Mutating a nanobody against a Lar family restriction alleviation protein

The target is a restriction alleviation protein of the Lar family: MKLPVCPDCGLPPEFHWKNYTFGSCSGSLKCPNEHYRVQHSYWAGGKNKARHALEQKWAEAVNKIEVKNG

The starting nanobody, numbered sequentially: QVQLVESVGGLVQPGDSLRLSCAASGPFSSSTIMAWFRQVPGKEREFVSHIESGEPPDYADSVEGRFTISRDSAKRTVYLQMNTLAPEDTAAYYCAAVRRSYRGDDPYFEVSSWGQGTLVTVSS

Backbone model:
């Protein structure tokens, strides 16, 4: 299990992906209730690296929230 | 507007190396993302690599481990070192200036300037 759940609602985050011109892409990882969201720009063909970057950003964001609340 | 001029490409054999350079002139920020793209006839222009100050370079999966992007200390020239070239690397190569932009809440990369392109042919 790689991703912490949303600290507000306890639900696992979900990936969202969009494609733009010239292979420019946007990814996000957010809880279903949209309490927290992280984002990453990438180029087409780089989705695996983008997934890892989003996972890292999500984990860091949740850790910061839990540290501040604890 | 930034003007970008690529070096002359070439005709090479499989397994050869080639180094491309791209010189920028006009209004130019050291924080500008510099990128390389390529286009095979009949296909869309595709990302090859980019370099952004303060970030590790990024590469398309198809070139990672073989190509290296770099920038000189003056930040006006970007290079693409292409090793272990194969026929599938045959393409017109374009230098590009890129900035981070937004569409609604979605961040994405936006090409602000293109070079004229230079042909690299790897014999089959």
């Amino acid at each position: 299990m790689k991703l912490p759940v949303c600290p507000d609602c306890g639900l696992p985050p979900e990936f969202h992906w969009k494609n733009y011109t010239f292979g420019s892409c946007s990814g996000s990882l957010k809880c279903p209730n949209e309490h927290y969201r992280v984002q990453h720009s990438y180029w087409a063909g780089g989705k695996n690296k983008a997934r890892h970057a989003l996972e890292q950003k999500w984990a860091e964001a949740v850790n910061k929230i839990e540290v501040k609340n604890g | 507007q930034v003007q970008l001029v690529e070096s002359v490409g070439g005709l090479v054999q499989p397994g050869d190396s080639l180094r491309l350079s791209c010189a920028a002139s006009g209004p130019f920020s050291s924080s500008t993302i510099m990128a390389w793209f390529r286009q095979v006839p009949g296909k869309e222009r595709e990302f090859v690599s980019h370099i952004e100050s303060g970030e590790p370079p990024d590469y398309a999966d198809s070139v990672e481990g073989r190509f290296t992007i770099s920038r000189d200390s003056a930040k006006r020239t970007v290079y693409l070192q292409m090793n272990t070239l194969a026929p599938e690397d045959t393409a017109a190569y374009y230098c590009a200036a890129v900035r981070r932009s937004y569409r609604g809440d979605d961040p994405y990369f936006e090409v602000s300037s293109w070079g004229q392109g230079t042909l690299v042919t790897v014999s089959s």

All structures and effects described here come from computational prediction, and real binding may differ.

The first candidate changed arginine 103 to tyrosine in the binder's CDR3 loop, where the arginine lay against the target's Tyr20. The mutation was predicted to be neutral, so the starting design remained the incumbent, the best so far. Tyrosine kept that packing, although binder Asp105 lost its salt bridge to target Arg37.

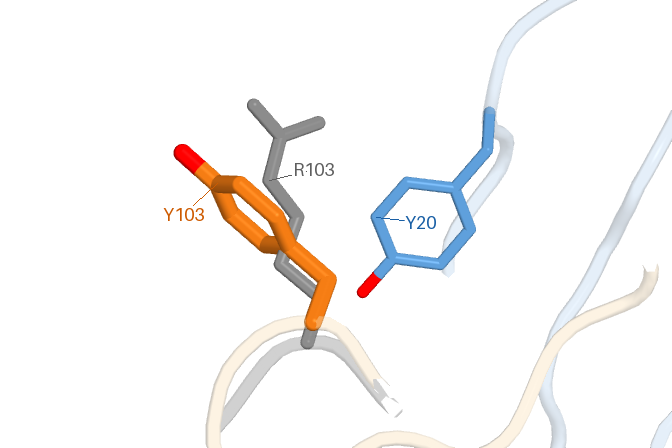
Arginine 103 to tyrosine beside target Tyr20, with the old side chain gray, the new one orange and the target blue. These views use one predicted model apiece and draw its polar contacts as dashes; the discussion ignores those that don't recur across predictions.

Next came tyrosine 108 to alanine, at a CDR3 residue that packed on target Tyr20 and hydrogen-bonded through its backbone to Ser41. Predicted affinity held steady. Both contacts survived, suggesting that the ring was dispensable, while the bridge from Asp105 to target Arg37 again disappeared.

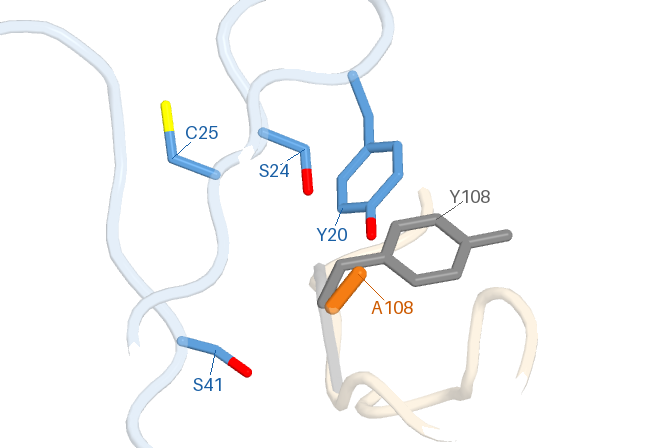
Tyrosine 108 to alanine, with target Tyr20, Ser24 and Ser41.

Changing tyrosine 102 to valine tested a CDR3 position with no consistent target contact. The candidate performed like the incumbent in silico. Valine made no lasting contact either, which probably explains the indifference.

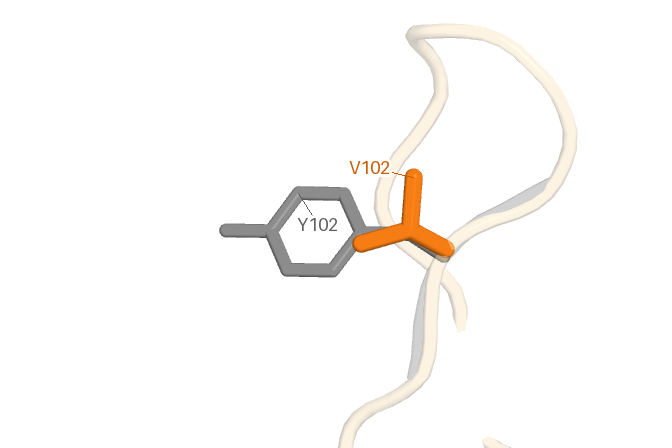
Tyrosine 102 to valine, with no target residue close enough to draw.

One candidate combined histidine 50 to leucine, tyrosine 108 to aspartate and phenylalanine 109 to leucine. His50, in CDR2, had hydrogen-bonded to target Trp43, while Phe109, in CDR3, packed on target Ser41, Tyr42 and Trp43 and made a backbone bond to Ser24. The set was predicted to weaken binding. No reliable complex emerged, though leucine's inability to make the histidine's hydrogen bond may have contributed.

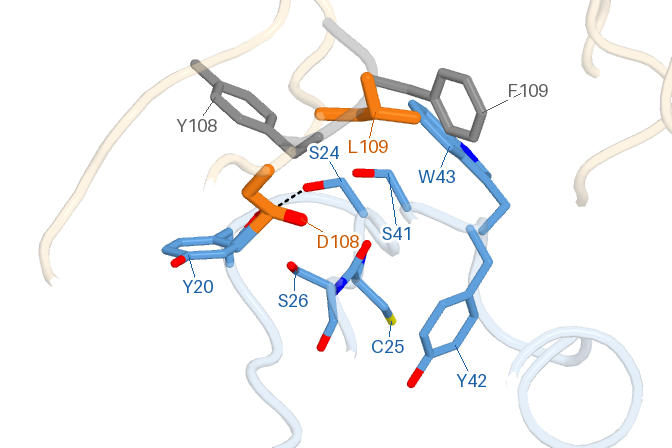
Phenylalanine 109 to leucine and tyrosine 108 to aspartate, near target Tyr20, Ser41 and Trp43.

Arginine 103 to proline revisited the side chain resting on target Tyr20. Predicted binding was essentially unchanged. Proline lost that contact, and neighboring bonds rearranged, with Asp105 trading its salt bridge to target Arg37 for a backbone bond. The arginine apparently contributed little.

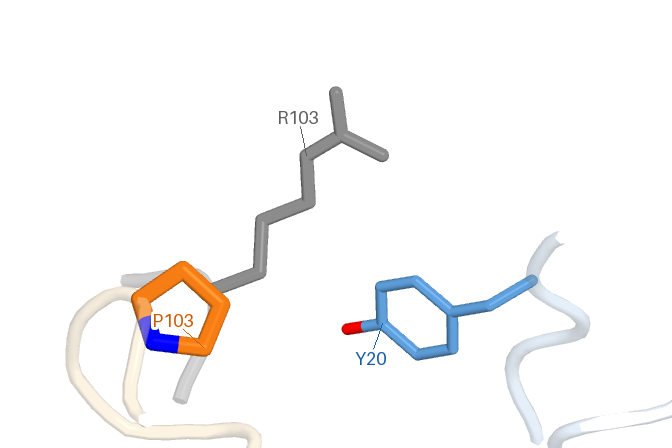
Arginine 103 to proline beside target Tyr20.

Aspartate 106 to glutamate came with tyrosine 108 to asparagine and phenylalanine 109 to lysine. Asp106, also in CDR3, had formed a salt bridge with target Lys18 and a hydrogen bond with Tyr20. This was a poorer predicted binder, and its placement was uncertain. A charged lysine may suit the target's aromatic Tyr42 and Trp43 poorly, but its effect was not isolated.

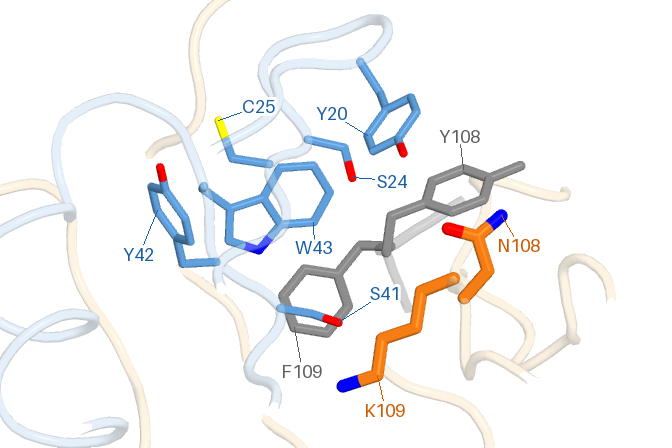
Phenylalanine 109 to lysine and tyrosine 108 to asparagine, overlaid on the incumbent's pose near target Tyr20, Tyr42 and Trp43.

Another CDR3 candidate changed arginine 100 to tyrosine, proline 107 to serine and tyrosine 108 to proline. Arg100 had grazed target Ser41, and Pro107 had packed on Gln39 with backbone bonds to Ser26 and Ser41. Predicted affinity decreased, and the binder found no convincing position. Proline lacks an amide hydrogen and restricts the backbone, so at 108 it may have disturbed pairing with the target's strand.

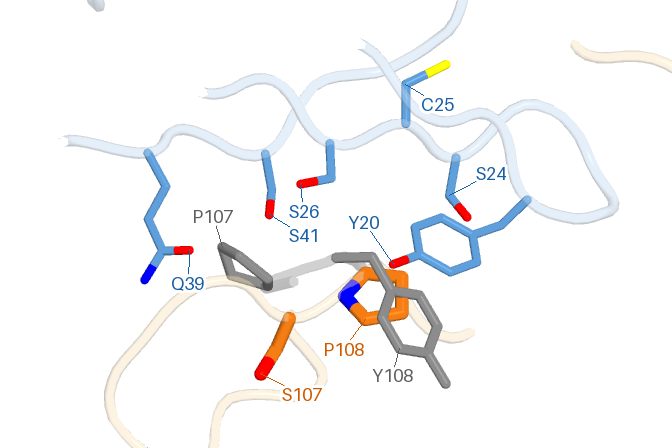
Tyrosine 108 to proline and proline 107 to serine, with target Ser26, Gln39 and Ser41.

Aspartate 58 to asparagine and tyrosine 59 to tryptophan accompanied tyrosine 108 to tryptophan. The first two CDR2 residues had held the target's helical Lys49 by a salt bridge and a backbone bond, respectively. The candidate underperformed in silico. Its binding geometry was too uncertain to reveal why.

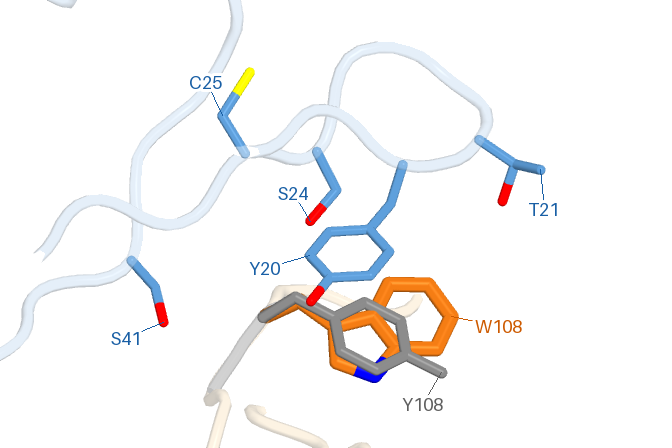
Tyrosine 108 to tryptophan, with target Tyr20, Thr21 and Ser41.

Phenylalanine 109 to tyrosine added a hydroxyl to the ring lying against target Ser41, Tyr42 and Trp43. The predicted effect was neutral. Tyrosine preserved the local contacts, so the site seemed to accept either ring, although binder residues 105 and 106 lost hydrogen bonds to target Gln39 and Tyr20.

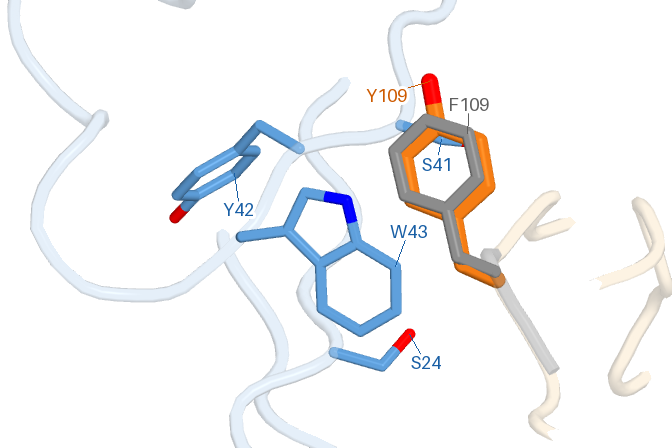
Phenylalanine 109 to tyrosine, with target Ser41, Tyr42 and Trp43.

Arginine 103 to aspartate reversed the charge beside target Tyr20. Predicted affinity increased sharply, and this candidate became the incumbent. Asp103 formed a salt bridge with target Lys18, packed on Tyr20 and hydrogen-bonded to it, while Asp106 gave up its own bond to that tyrosine. Since tyrosine and proline had been neutral here, the gain probably came from adding a negative charge near the lysine, beyond simply removing a positive one.

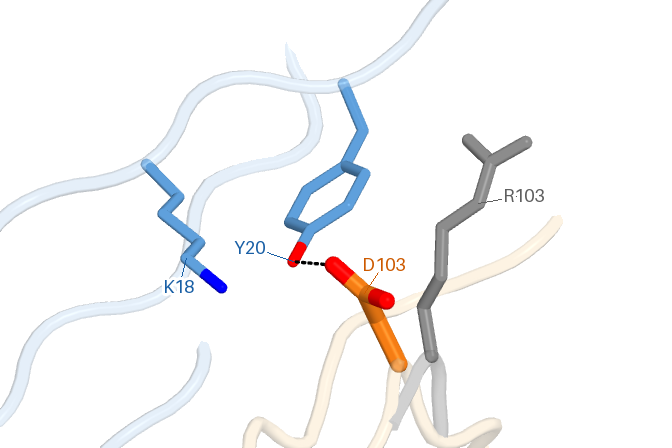
Arginine 103 to aspartate, with target Lys18 and Tyr20.

Aspartate 106 to tyrosine replaced a residue that now bridged to target Lys18 and Arg37. The candidate neither outperformed nor underperformed in silico, and was not kept. The ring packed on target Lys18 and Ser26, perhaps offsetting the lost salt bridges.

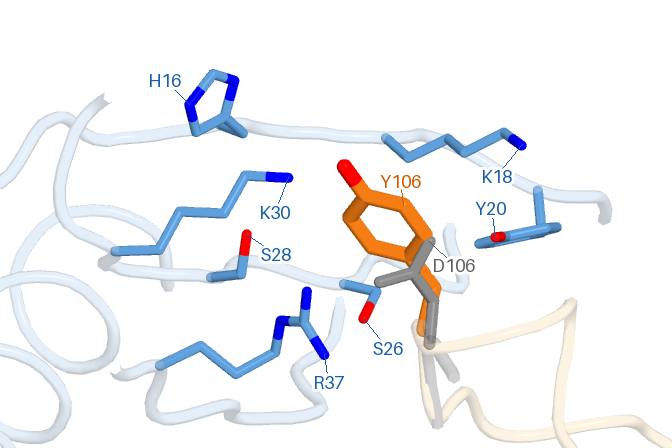
Aspartate 106 to tyrosine, with target Lys18, Ser26 and Arg37.

Tyrosine 59 to histidine, tyrosine 108 to tryptophan and phenylalanine 109 to leucine altered residues that brushed target Lys49, packed on Tyr20 and lay against Tyr42 and Trp43, respectively. Together they were predicted to be deleterious. Trp108 lacked the backbone bond to target Ser41, Leu109 no longer reached Tyr42, and framework Glu64 lost its salt bridge to Lys49. Any of these losses could have mattered.

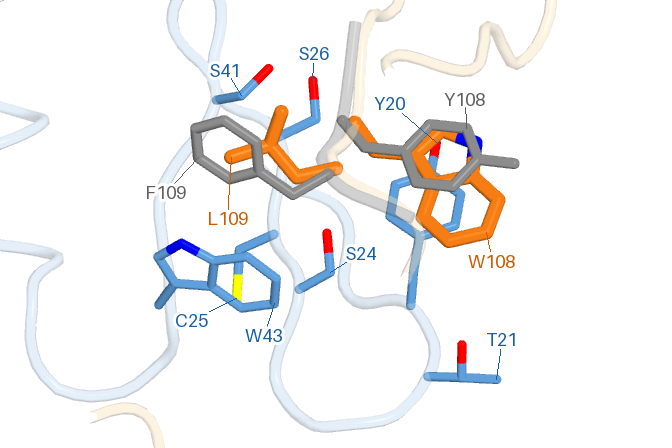
Phenylalanine 109 to leucine and tyrosine 108 to tryptophan, with target Tyr20, Ser41 and Trp43.

Valine 98 to methionine joined tyrosine 102 to glutamine and aspartate 103 to isoleucine. Val98, in CDR3, had packed on target Trp43, Tyr102 had skimmed Gln39, and Asp103 had engaged Lys18 and Tyr20. The result was a much poorer predicted binder, with no dependable docking. Losing the carboxylate at 103 was a plausible contributor.

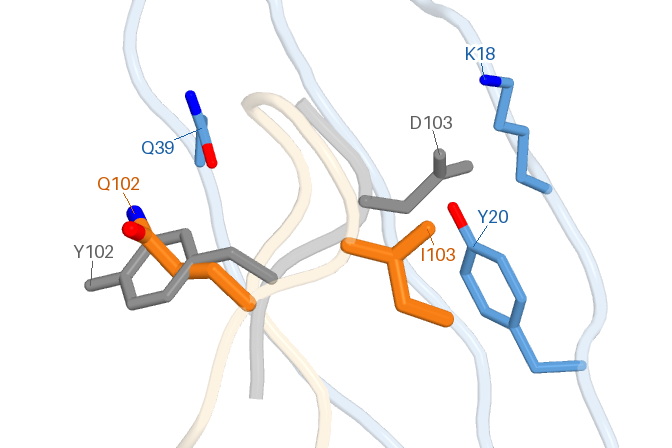
Aspartate 103 to isoleucine and tyrosine 102 to glutamine, with target Lys18, Tyr20 and Gln39.

Aspartate 103 to glutamate lengthened the acid that bound target Lys18 and Tyr20. This was predicted to weaken binding. Glutamate made the same contacts, so they did not explain the decline, though its greater flexibility may have carried a cost.

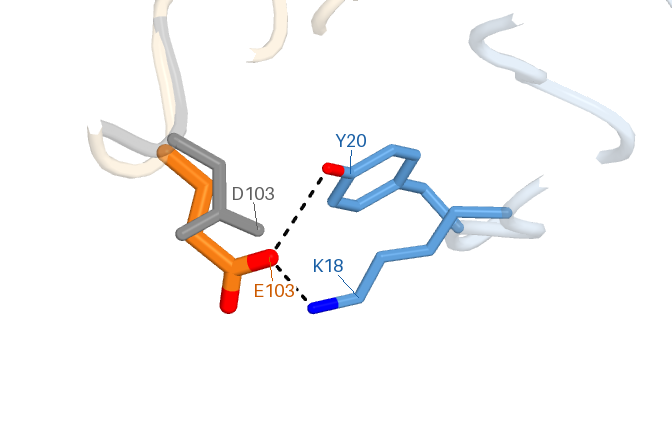
Aspartate 103 to glutamate, with target Lys18 and Tyr20.

The next candidate carried valine 98 to isoleucine, aspartate 103 to arginine and aspartate 105 to glycine. Val98 had rested on target Trp43, Asp103 had bridged to Lys18, and Asp105 had lightly touched Arg37 and Gln39. Predicted affinity fell. Ile98 retained its packing, but neither Arg103 nor Gly105 stayed in contact, probably reflecting the loss of acids facing a basic patch.

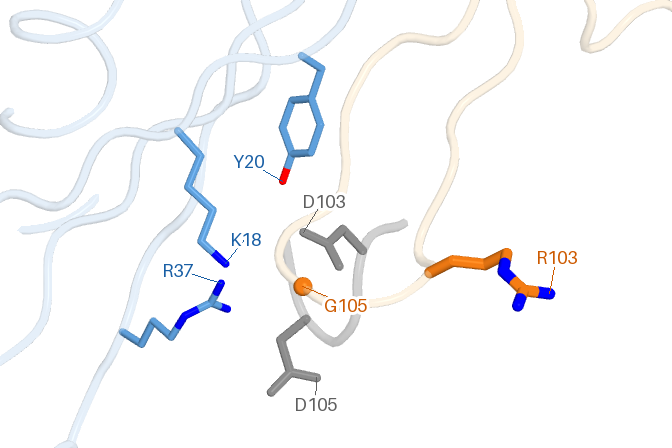
Aspartate 103 to arginine and aspartate 105 to glycine, with target Lys18, Tyr20 and Arg37.

Aspartate 58 to asparagine, aspartate 106 to alanine and proline 107 to tyrosine came together. The acids had bridged to target Lys49 and to Lys18 and Arg37, respectively, while the proline had contacted Ser26, Gln39 and Ser41. This candidate outperformed in silico and took over as incumbent. Asn58 and Ala106 touched the target only lightly, but Tyr107 made backbone bonds to target Gln39 and Ser41, and Asp105 gained a bridge to Lys18. The loop may have settled better against the strands, though no single mutation could be credited.

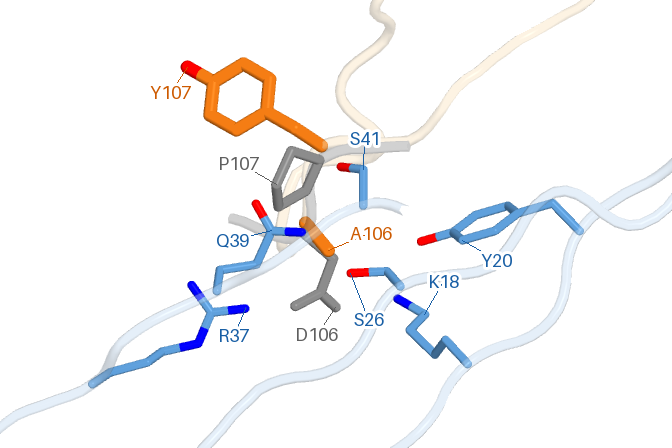
Proline 107 to tyrosine and aspartate 106 to alanine, with target Ser26, Gln39 and Ser41.

Histidine 50 to methionine, tyrosine 108 to isoleucine and phenylalanine 109 to tryptophan changed the hydrogen-bond partner of target Trp43 and the rings on Tyr20 and Tyr42. The combination was predicted to be strongly deleterious. Positions 108 and 109 kept their contacts, but Met50 only grazed target Trp43 and Asp105 lost its bridge to Lys18. Those losses, or tryptophan's bulk, may have outweighed new contacts from binder Tyr59 and Ala106.

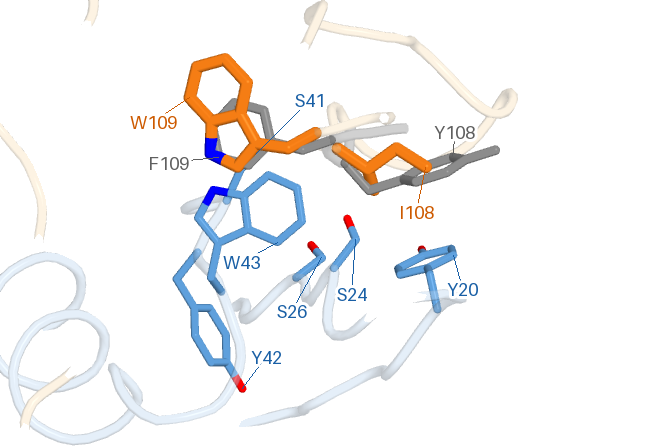
Phenylalanine 109 to tryptophan and tyrosine 108 to isoleucine, with target Tyr20, Tyr42 and Trp43.

Aspartate 103 to serine, aspartate 105 to tyrosine and phenylalanine 109 to isoleucine replaced acids bridging to target Lys18 (and, for Asp105, Arg37), along with the ring on Trp43. Predicted affinity dropped steeply, and the complex could not be placed with confidence. Removing both charge pairing and aromatic packing was probably too much.

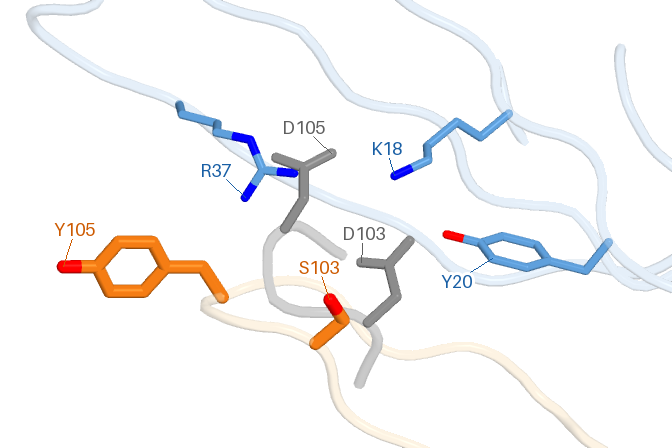
Aspartate 105 to tyrosine and aspartate 103 to serine, overlaid on the incumbent's pose near target Lys18, Tyr20 and Arg37.

Alanine 106 to tyrosine enlarged a residue in faint contact with target Tyr20, Ser26 and Arg37. It was predicted to be beneficial and was kept. The ring spread across target Lys18, Ser26, Gly27, Ser28 and Gln39 and hydrogen-bonded to Ser28, although Asp105 lost its bridge to Lys18. Tyrosine had been neutral here earlier, but then it displaced a salt-bridging aspartate and sat beside Pro107. Either difference could explain the contrast.

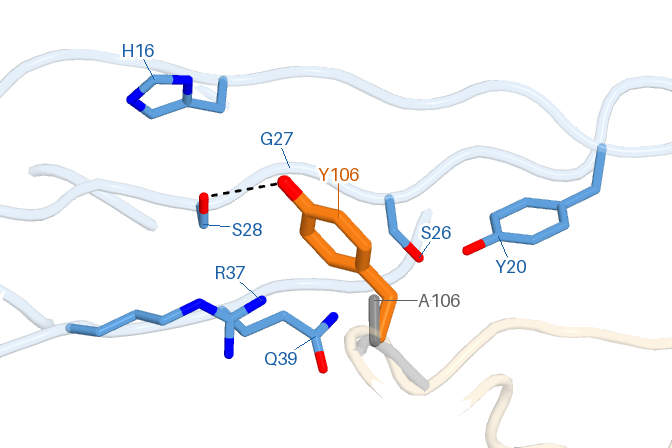
Alanine 106 to tyrosine, with target Ser26, Gly27, Ser28 and Gln39.

That candidate was the best overall, a far better predicted binder than the start, with a confidently modelled interface. It carried Asn58, Asp103, Tyr106 and Tyr107: QVQLVESVGGLVQPGDSLRLSCAASGPFSSSTIMAWFRQVPGKEREFVSHIESGEPPNYADSVEGRFTISRDSAKRTVYLQMNTLAPEDTAAYYCAAVRRSYDGDYYYFEVSSWGQGTLVTVSS

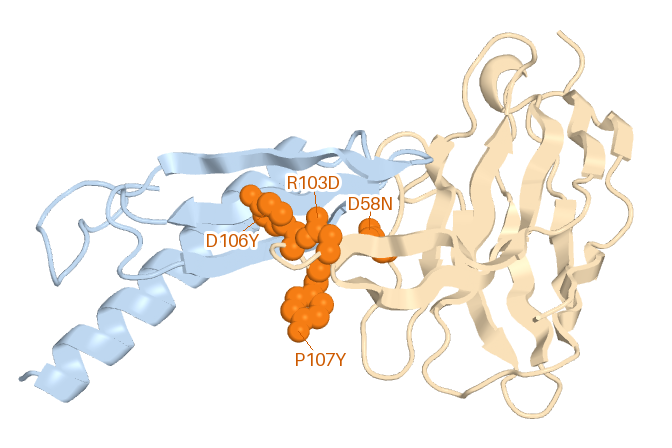
The final complex, with the target pale blue, the binder pale orange and the mutated side chains as orange spheres.

The predictions favor a binder that meets this target's basic residues with acids. The clearest preference is aspartate at 103, facing target Lys18 and Tyr20, where even glutamate does less well. Binder Asp105 pairs with target Arg37, and framework Asp61 and Glu64 with Lys49. They also favor tyrosine over alanine at 106, lying across the small target residues Ser26 to Ser28, and a backbone at 107 and 109 that can hydrogen-bond to the target's strands. Tyrosine suits 107, though it was never tested alone.

Target Trp43 is surrounded by binder Phe37, Phe47, Val98, Phe109 and the hydrogen-bonding His50, while binder Trp114 packs on target Phe22. The predictions support keeping these, with phenylalanine or tyrosine at 109, and allow smaller side chains at 102 and 108. They argue against giving up Asp103 and, less directly because the mutations came in groups, against replacing His50, putting proline at 108 or placing other kinds of side chain at 109.